Scientist: What is the target, and where is the site?

Colleague: It is 1-acyl-sn-glycerol-3-phosphate acyltransferase from a Vulcanimicrobiota bacterium. The site spans an arginine-rich helix near the N-terminus and neighbouring loops. All structures and outcomes here come from prediction and may differ from real binding.

Scientist: The target sequence is: MTAIYRFGRGVCRLMLLPWRVRALGIERVPLHGPLIVAANHISYLDPPALGIYLPRMLHYMAKRELFAVPGLGAAIAAVGAYPVDRGGNPMAAIRRSVEVLREGKAIAIFPEGTRNFDGRAPIQSGVSLLASLARAPVVPACIVGSDRARRLARVTVVYGEPLLDACANGLAREDIEPFAQRVMAAIRALRAEAA

The starting antibody Fv, numbered sequentially along each chain, is: VH: QVQLQQSGAELARPGASVKLSCKASGYTLTDVYIQWLKQRPGQGLEWIGAIYLETGHTKFTQKFKDKATLTADKSSTTAYMQLSSLASEDSAVYYCAREDPIDDDDEYWGQGTTLTVSS VL: QAVVTQESALTTSPGETVTLTCRSSTGAIGNGNYANWVQEKPDHLFTGLIGGTKNRFPGVPARFSGSLIGDKAALIITGAQTEDEAIYFCALPYGFTVVFGGGTKLTVL

Structure prediction before any mutation:
């Protein structure tokens, strides 16, 4: 329900006030249809920071077992979480995310798979597979300043131009890894706009 | 129920400027777009651009980037479009429409404002 | 520039099913883009019908549906009614902008 989502987003905006979150490049974000927002992930602030000023409802993967916890499952579902099985078969998470995309929704993807505190996390091709299977555009986003969250440094989110490579015909197998690298390069290049 | 009330008909001379308004009333959200459209007699709709009420950022069709300026007053949920350097081809009915990108559950249209540019 | 093409006029009868189509000059309408449908009734009354190719807006009668047929988007009116006589516009996004078709005048006799 969108009223509940707007309420939850308002709560997140209040909680993030000390970091004076700002968003740049909002005008680049497609308003309708399947969308992948791919961002770097350094801090636990990054998922809420990515979504609180995005014009669209942004959906996030969450472990399936969280949805069985009384009260918690309903709360996270209301703010855009969808259940995936993350512990075993990565293709199950991909298929679930493709289903969400095919409903015309926007999802958040962190291509490195984990928070990247030192830049050593391996690039994962999941973003390419999702884009290919869902024929979805990918908006790169760069989150800047969240690594200094304990010092209340300003957090800036920069949205980039959509990558449309997969929209017409998906991606050829040989393009899966290069596209993931192109997404990561686009994310990194956006850091300069946060200055 | 959301209602979009547009300003009244305008008559202008070539070279002048005009400012059209679009006020949203009823259930008033600020995290929505107000988009602007042009319809000349016997022709289809042209999408001019949109403004996000919450931040004031704008998007335009390239044709209208230098013709139209979009602004908004968030506190009154009113959007404005200024058309500059008016010419005869600017004579049209101009519509505003509210788009909610979060819920896709509504799209509300204003009644239109007729602009006539004549010498 | 992209062009969106629609039938100029269609005639149907009450209770019949009618299909309006929408074609993009830049290629097939599919997962990578989408079509919106808007109804114009007399006195410039515009009502949004369909977003995202097939998602009916709340309050829109169930007889209206959207789909893909080949390379085109389609607005299907199942069991047309006399109040459905109107002009129907298709809108397609191209990057950050939106392009409208010329509109289809539906006559219900």
């Amino acid at each position: 329900m969108t009223a509940i989502y707007r309420f939850g987003r308002g709560v997140c905006r209040l909680m993030l006030l000390p970091w004076r979150v700002r968003a740049l490049g909002i005008e680049r974000v497609p308003l309708h249809g399947p969308l992948i927002v791919a961002a770097n992930h350094i801090s636990y602030l990054d998922p809420p920071a990515l979504g609180i000023y995005l014009p669209r409802m942004l959906h996030y993967m969450a472990k399936r077992e969280l949805f069985a916890v009384p009260g918690l499952g309903a709360a996270i579902a209301a703010v855009g979480a969808y259940p995936v099985d993350r512990g075993g078969n990565p293709m199950a998470a991909i298929r679930r995310s493709v289903e969400v995309l095919r409903e015309g929704k926007a999802i958040a993807i962190f291509p490195e798979g984990t928070r990247n505190f030192d830049g050593r996390a391996p690039i994962q091709s999941g973003v390419s597979l999702l884009a290919s299977l869902a024929r979805a555009p990918v908006v790169p986003a760069c989150i800047v300043g969240s690594d200094r969250a304990r010092r209340l440094a300003r957090v800036t989110v920069v949205y980039g131009e959509p990558l449309l490579d997969a929209c017409a015909n998906g991606l050829a197998r040989e393009d899966i890894e290069p596209f993931a690298q192109r997404v990561m390069a686009a994310i990194r290049a956006l850091r300069a706009e946060a200055a | 129920q959301v209602q979009l009330q547009q300003s009244g008909a305008e008559l202008a001379r070539p070279g002048a400027s005009v400012k059209l308004s679009c006020k949203a009333s009823g259930y008033t959200l600020t995290d929505v777009y107000i988009q602007w459209l042009k319809q000349r007699p016997g022709q289809g709709l042209e999408w001019i651009g949109a403004i996000y009420l919450e931040t004031g950022h704008t998007k335009f069709t390239q044709k209208f980037k230098d013709k139209a300026t979009l602004t908004a007053d968030k506190s009154s949920t009113t959007a404005y479009m200024q058309l500059s350097s008016l010419a005869s081809e600017d004579s049209a009915v101009y519509y505003c429409a509210r788009e909610d990108p979060i819920d896709d559950d509504d799209e509300y249209w204003g009644q239109g404002t007729t602009l006539t540019v004549s010498s | 520039q992209a062009v969106v093409t629609q039938e100029s006029a269609l005639t149907t009868s009450p209770g019949e099913t009618v299909t309006l189509t929408c074609r993009s000059s830049t290629g097939a309408i599919g997962n990578g883009n989408y079509a919106n449908w808007v109804q114009e009734k007399p006195d410039h009354l515009f009502t949004g019908l369909i977003g995202g190719t097939k998602n009916r807006f709340p309050g829109v009668p169930a007889r209206f549906s959207g789909s893909l047929i080949g390379d085109k988007a389609a607005l299907i009116i199942t069991g047309a009614q006399t109040e459905d006589e109107a002009i129907y516009f298709c809108a397609l996004p191209y990057g950050f902008t939106v392009v409208f078709g010329g509109g289809t005048k539906l006559t219900v006799l």

Should heavy-chain Ile102Val with Asp103Thr count as a gain in binding?

Colleague: No, predicted binding falls sharply. In the parent, CDR-H3's Ile102 lies against the target's Thr2, Tyr5, Arg6 and Arg56, while Asp103 touches Thr2. The variant has no reliable placement. Trimming the isoleucine or removing the charge could be responsible.

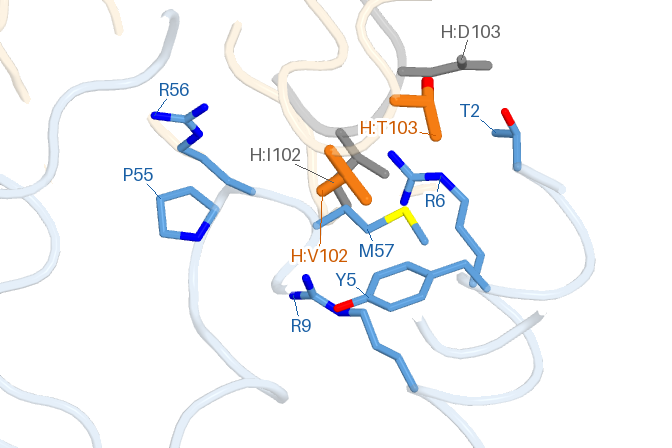
Heavy-chain Ile102Val and Asp103Thr near target Thr2, Tyr5, Arg6 and Arg56, with old side chains gray, new ones orange and target residues blue. Only one of the repeated predictions is pictured each time, with dashes for its possible hydrogen bonds; the text counts only contacts that most of the models share.

Scientist: How do heavy-chain Ile102Arg and Asp104Gly affect affinity?

Colleague: Predicted affinity decreases greatly, and the pose becomes uncertain. Arginine at 102 may be repelled by the target's Arg6 and Arg56, while glycine cannot keep Asp104's side-chain hydrogen bond to target His32.

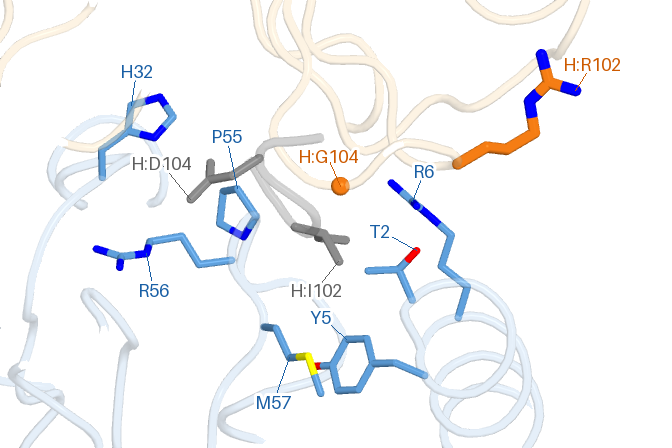
Heavy-chain Ile102Arg and Asp104Gly overlaid on the parent's pose, near target Arg6, His32 and Arg56.

Scientist: Suppose we have heavy-chain Asp31Ser and Tyr52Pro. Is that a poorer binder?

Colleague: Yes, far poorer in the prediction, with no dependable pose. Asp31 in CDR-H1 forms salt bridges with target Arg6 and Arg9, and Tyr52 in CDR-H2 rests on target Pro55. Both a charge and an aromatic ring go, and proline may also distort the loop.

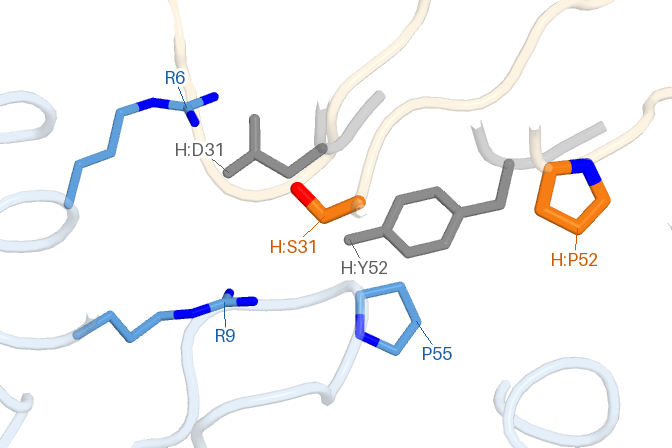
Heavy-chain Asp31Ser and Tyr52Pro beside target Arg6, Arg9 and Pro55.

Scientist: Briefly, what do heavy-chain Asp100Trp and Ile102Asp do?

Colleague: They severely erode modelled binding, leaving the placement unclear. Tryptophan cannot replace Asp100's salt bridge to target Arg6. An aspartate at 102 might seem suited to the nearby arginines, but it gives up isoleucine's nonpolar surface.

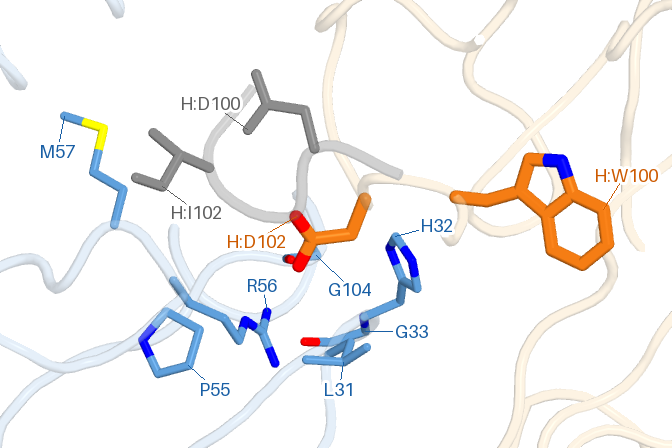
Heavy-chain Asp100Trp and Ile102Asp overlaid on the parent's pose, near target Leu31, His32, Pro55 and Arg56.

Scientist: Up, down or flat after heavy-chain Tyr33His?

Colleague: Far down, as computed, and no pose is convincing. Tyr33 in CDR-H1 sits against the target's Leu31 and Pro55. A smaller, more polar ring probably covers that hydrophobic patch poorly.

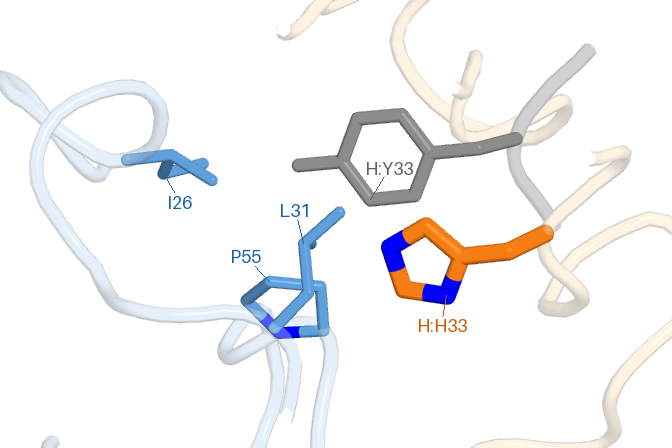
Heavy-chain Tyr33His beside target Ile26, Leu31 and Pro55.

Scientist: What's the likely effect of heavy-chain Asp31Ala with Asp100Leu?

Colleague: A predicted loss in binding, without a trustworthy pose. Both aspartates pair with target Arg6, and Asp31 also with Arg9. Nonpolar replacements presumably leave those charges unpartnered.

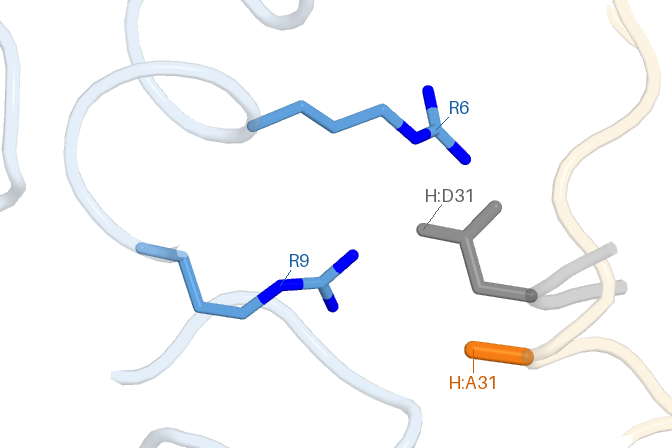
Heavy-chain Asp31Ala overlaid on the parent's pose, near target Arg6 and Arg9.

Scientist: Is heavy-chain Asp103Asn a gain-of-binding variant?

Colleague: No, it is expected to lose binding, and its placement is doubtful. Asp103 touches only target Thr2, and asparagine is similar in size, so that contact explains little. The negative charge may matter near such a basic helix.

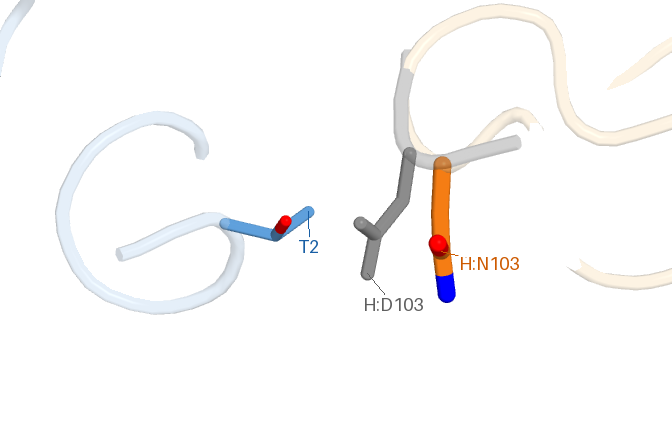
Heavy-chain Asp103Asn beside target Thr2.

Scientist: Evaluate the effect of heavy-chain Tyr33Trp on affinity.

Colleague: Predicted affinity increases, and this becomes the parent. Where tyrosine meets target Leu31 and Pro55, tryptophan meets Ile26, Glu27 and Leu31. Its broader ring plausibly covers more nonpolar surface, consistent with histidine's poor showing. Elsewhere, heavy-chain Asp31 trades its salt bridge with target Arg6 for one with Arg13, and heavy-chain Glu54 settles against target Arg13 and Tyr53. Light-chain Tyr34 loses touch with target Gly33.

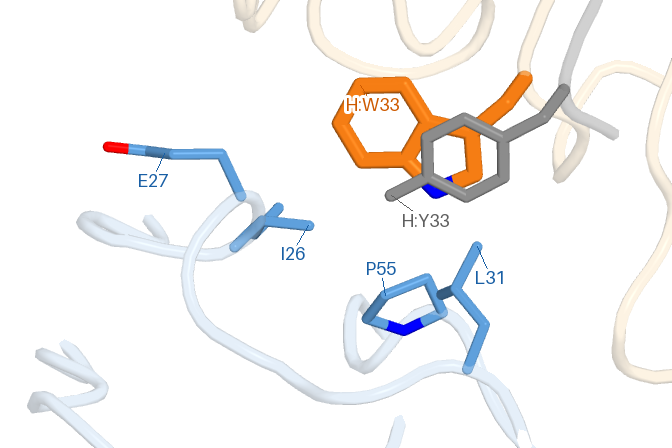
Heavy-chain Tyr33Trp among target Ile26, Glu27, Leu31 and Pro55.

Scientist: Suppose heavy-chain Val32Phe is added. Does the binder become poorer?

Colleague: Yes, it is predicted to be much poorer, with no clear pose. Val32 has no steady contact with the target, so contacts don't explain this. The bulky ring might displace its CDR-H1 neighbours, Asp31 and Trp33.

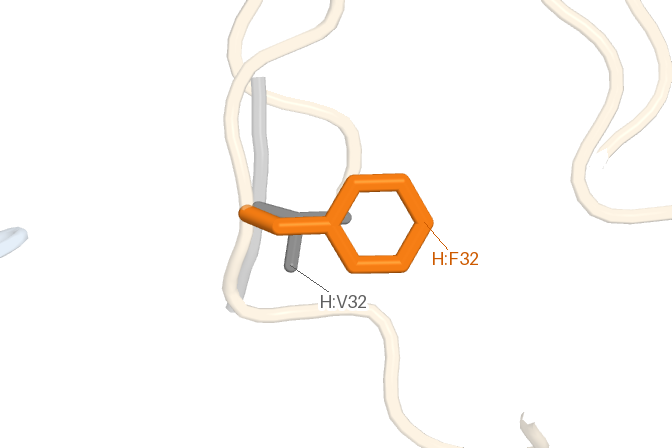
Heavy-chain Val32Phe, with no target residue close enough to draw.

Scientist: How do heavy-chain Tyr52Trp and light-chain Tyr34Phe change binding?

Colleague: They greatly weaken it in the model, and the pose is unresolved. In this parent, Tyr52 hydrogen-bonds to target Arg9 and rests on Pro55, while Tyr34 in CDR-L1 lies against target His32. Both lose a hydroxyl and position 52 gains bulk, so the cause is ambiguous.

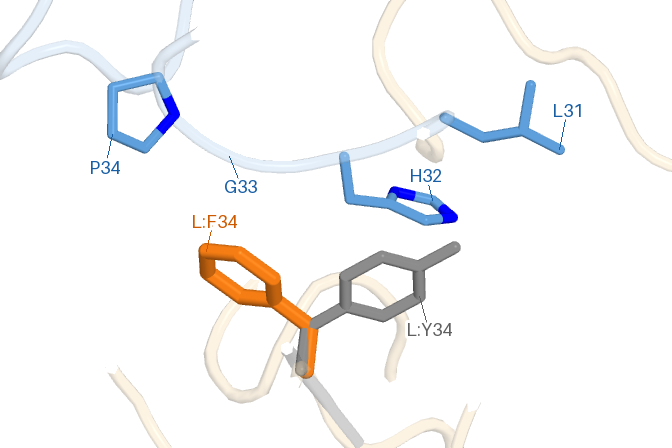
Light-chain Tyr34Phe overlaid on the parent's pose, near target Leu31, His32 and Gly33.

Scientist: Heavy-chain Lys59Asn: up, down or flat?

Colleague: Predicted binding goes steeply down, with no reliable placement. Lys59 in CDR-H2 lies against target Glu27. Asparagine is shorter and neutral, so it probably loses both reach and a favorable charge beside that acid.

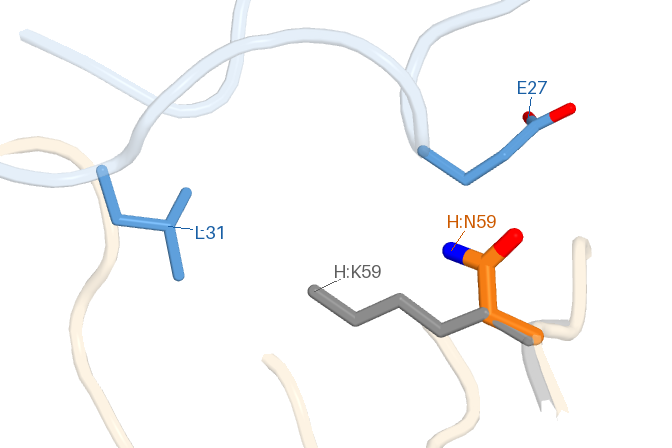
Heavy-chain Lys59Asn overlaid on the parent's pose, near target Glu27 and Leu31.

Scientist: What's likely with light-chain Tyr94Leu and Phe96Asn?

Colleague: A predicted gain in binding, and both changes carry forward into the new parent. In CDR-L3, Phe96 touches target Glu27, whereas Asn96 has no steady target contact, nor does either residue at 94. Heavy-chain Asp103 also loses a hydrogen bond to target Thr2, and heavy-chain Asp105 leaves target His32. These losses don't explain the gain. Smaller side chains may let nearby loops settle better, but neither change can be credited alone.

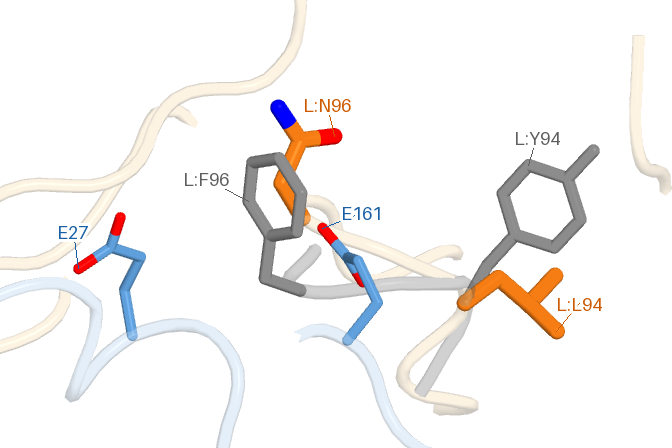
Light-chain Tyr94Leu and Phe96Asn, with target Glu27 and Glu161.

Scientist: Should light-chain Tyr34His with Pro93Leu be considered a gain?

Colleague: No, the computed loss is large and the pose uncertain. Tyr34 now hydrogen-bonds to the backbone of target Leu31 and lies against His32, and histidine may be too short to do both. Pro93 has no steady target contact but could be shaping CDR-L3.

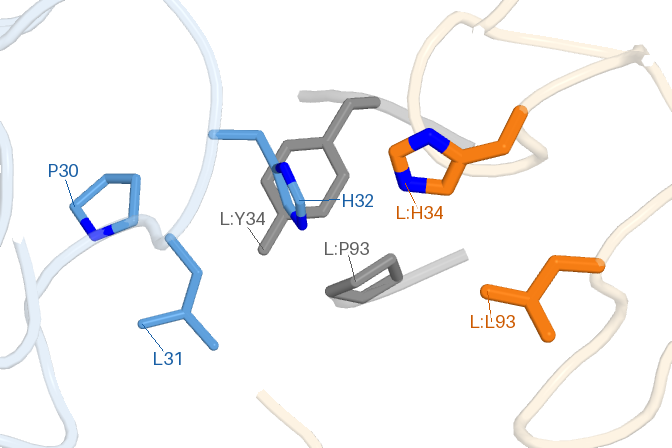
Light-chain Tyr34His and Pro93Leu overlaid on the parent's pose, near target Pro30, Leu31 and His32.

Scientist: What happens to affinity with light-chain Asn31Lys and Tyr34His?

Colleague: It is expected to decrease sharply, again without a dependable pose. Asn31 in CDR-L1 touches target Ala168, where a long, charged lysine may fit badly. Tyr34His recurs, which casts suspicion on it, though it never appears alone.

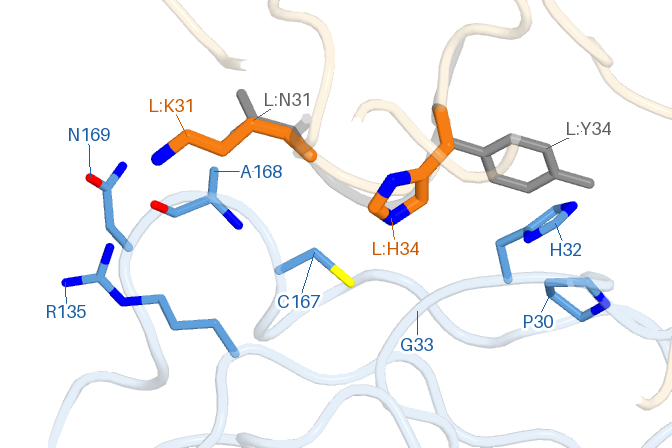
Light-chain Asn31Lys and Tyr34His overlaid on the parent's pose, near target His32, Arg135 and Ala168.

Scientist: Would heavy-chain Tyr52Asp make a poorer binder?

Colleague: Yes, a far poorer one by prediction, with no convincing placement. Tyr52 now lies against target Ile26 and Pro55, nonpolar partners that probably suit a small acid badly. The designs with proline or tryptophan here also fare poorly, though each carries a second change.

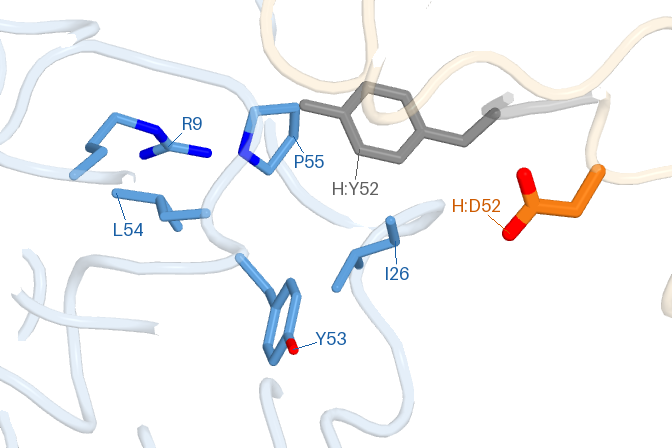
Heavy-chain Tyr52Asp overlaid on the parent's pose, near target Arg9, Ile26 and Pro55.

Scientist: What do heavy-chain Thr58Ser and Pro101Val do?

Colleague: They erode predicted binding. Either residue at 58 only grazes target Glu27. Pro101 in CDR-H3 contacts target Leu31 and Pro55, while valine keeps Pro55, loses Leu31 and makes a backbone-to-backbone hydrogen bond with target Met57. In the heavy chain, Trp33 gains contact with target Pro55, Thr55 with target Ile26, and Tyr52 hydrogen-bonds to target Arg9, but Ile102 leaves target Arg56. The lost packing and proline rigidity may outweigh the additions, though the serine could contribute.

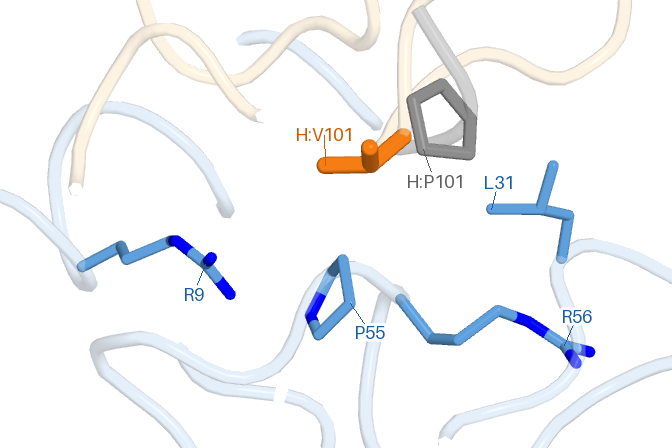
Heavy-chain Pro101Val near target Arg9, Leu31, Pro55 and Arg56.

Scientist: Which design is best overall?

Colleague: The one with heavy-chain Tyr33Trp and light-chain Tyr94Leu and Phe96Asn. It is predicted to bind far better than the start, with a confidently modelled interface.

Its sequence is: VH: QVQLQQSGAELARPGASVKLSCKASGYTLTDVWIQWLKQRPGQGLEWIGAIYLETGHTKFTQKFKDKATLTADKSSTTAYMQLSSLASEDSAVYYCAREDPIDDDDEYWGQGTTLTVSS VL: QAVVTQESALTTSPGETVTLTCRSSTGAIGNGNYANWVQEKPDHLFTGLIGGTKNRFPGVPARFSGSLIGDKAALIITGAQTEDEAIYFCALPLGNTVVFGGGTKLTVL

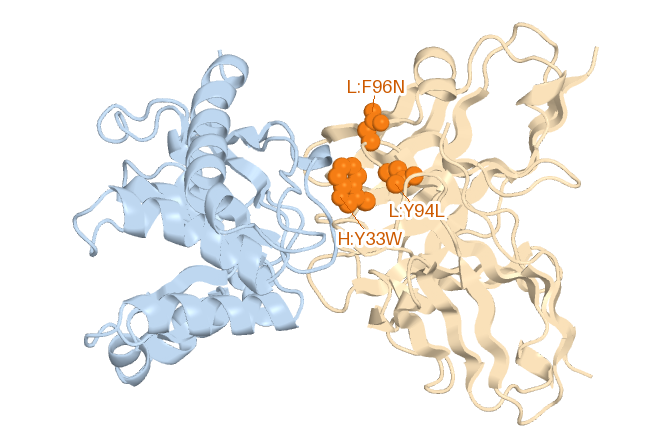
The final complex, with the target pale blue, the binder pale orange and side chains that differ from the start as orange spheres.

Scientist: So what does this target want from a binder?

Colleague: The predictions favor acids facing its basic helix: heavy-chain Asp100 for target Arg6, Asp31 for Arg9 and Arg13, and Glu54 for Arg13. They favor rings over the target's Ile26, Leu31 and Pro55, supplied by heavy-chain Trp33, Tyr52 and Pro101, along with heavy-chain Ile102 against target Tyr5, Arg6 and Arg56. At the edges, heavy-chain Lys59 meets target Glu27, heavy-chain Glu99 hydrogen-bonds to target His32, and light-chain Tyr34 to target Leu31's backbone. Smaller residues at light-chain 94 and 96 are favored as a pair.

The designs to avoid, by these predictions, remove the heavy-chain acids, shrink heavy-chain 33, 52 or 59, or add bulk at heavy-chain 32. Replacing heavy-chain Ile102 or light-chain Tyr34 also looks risky, though that evidence comes only from paired changes.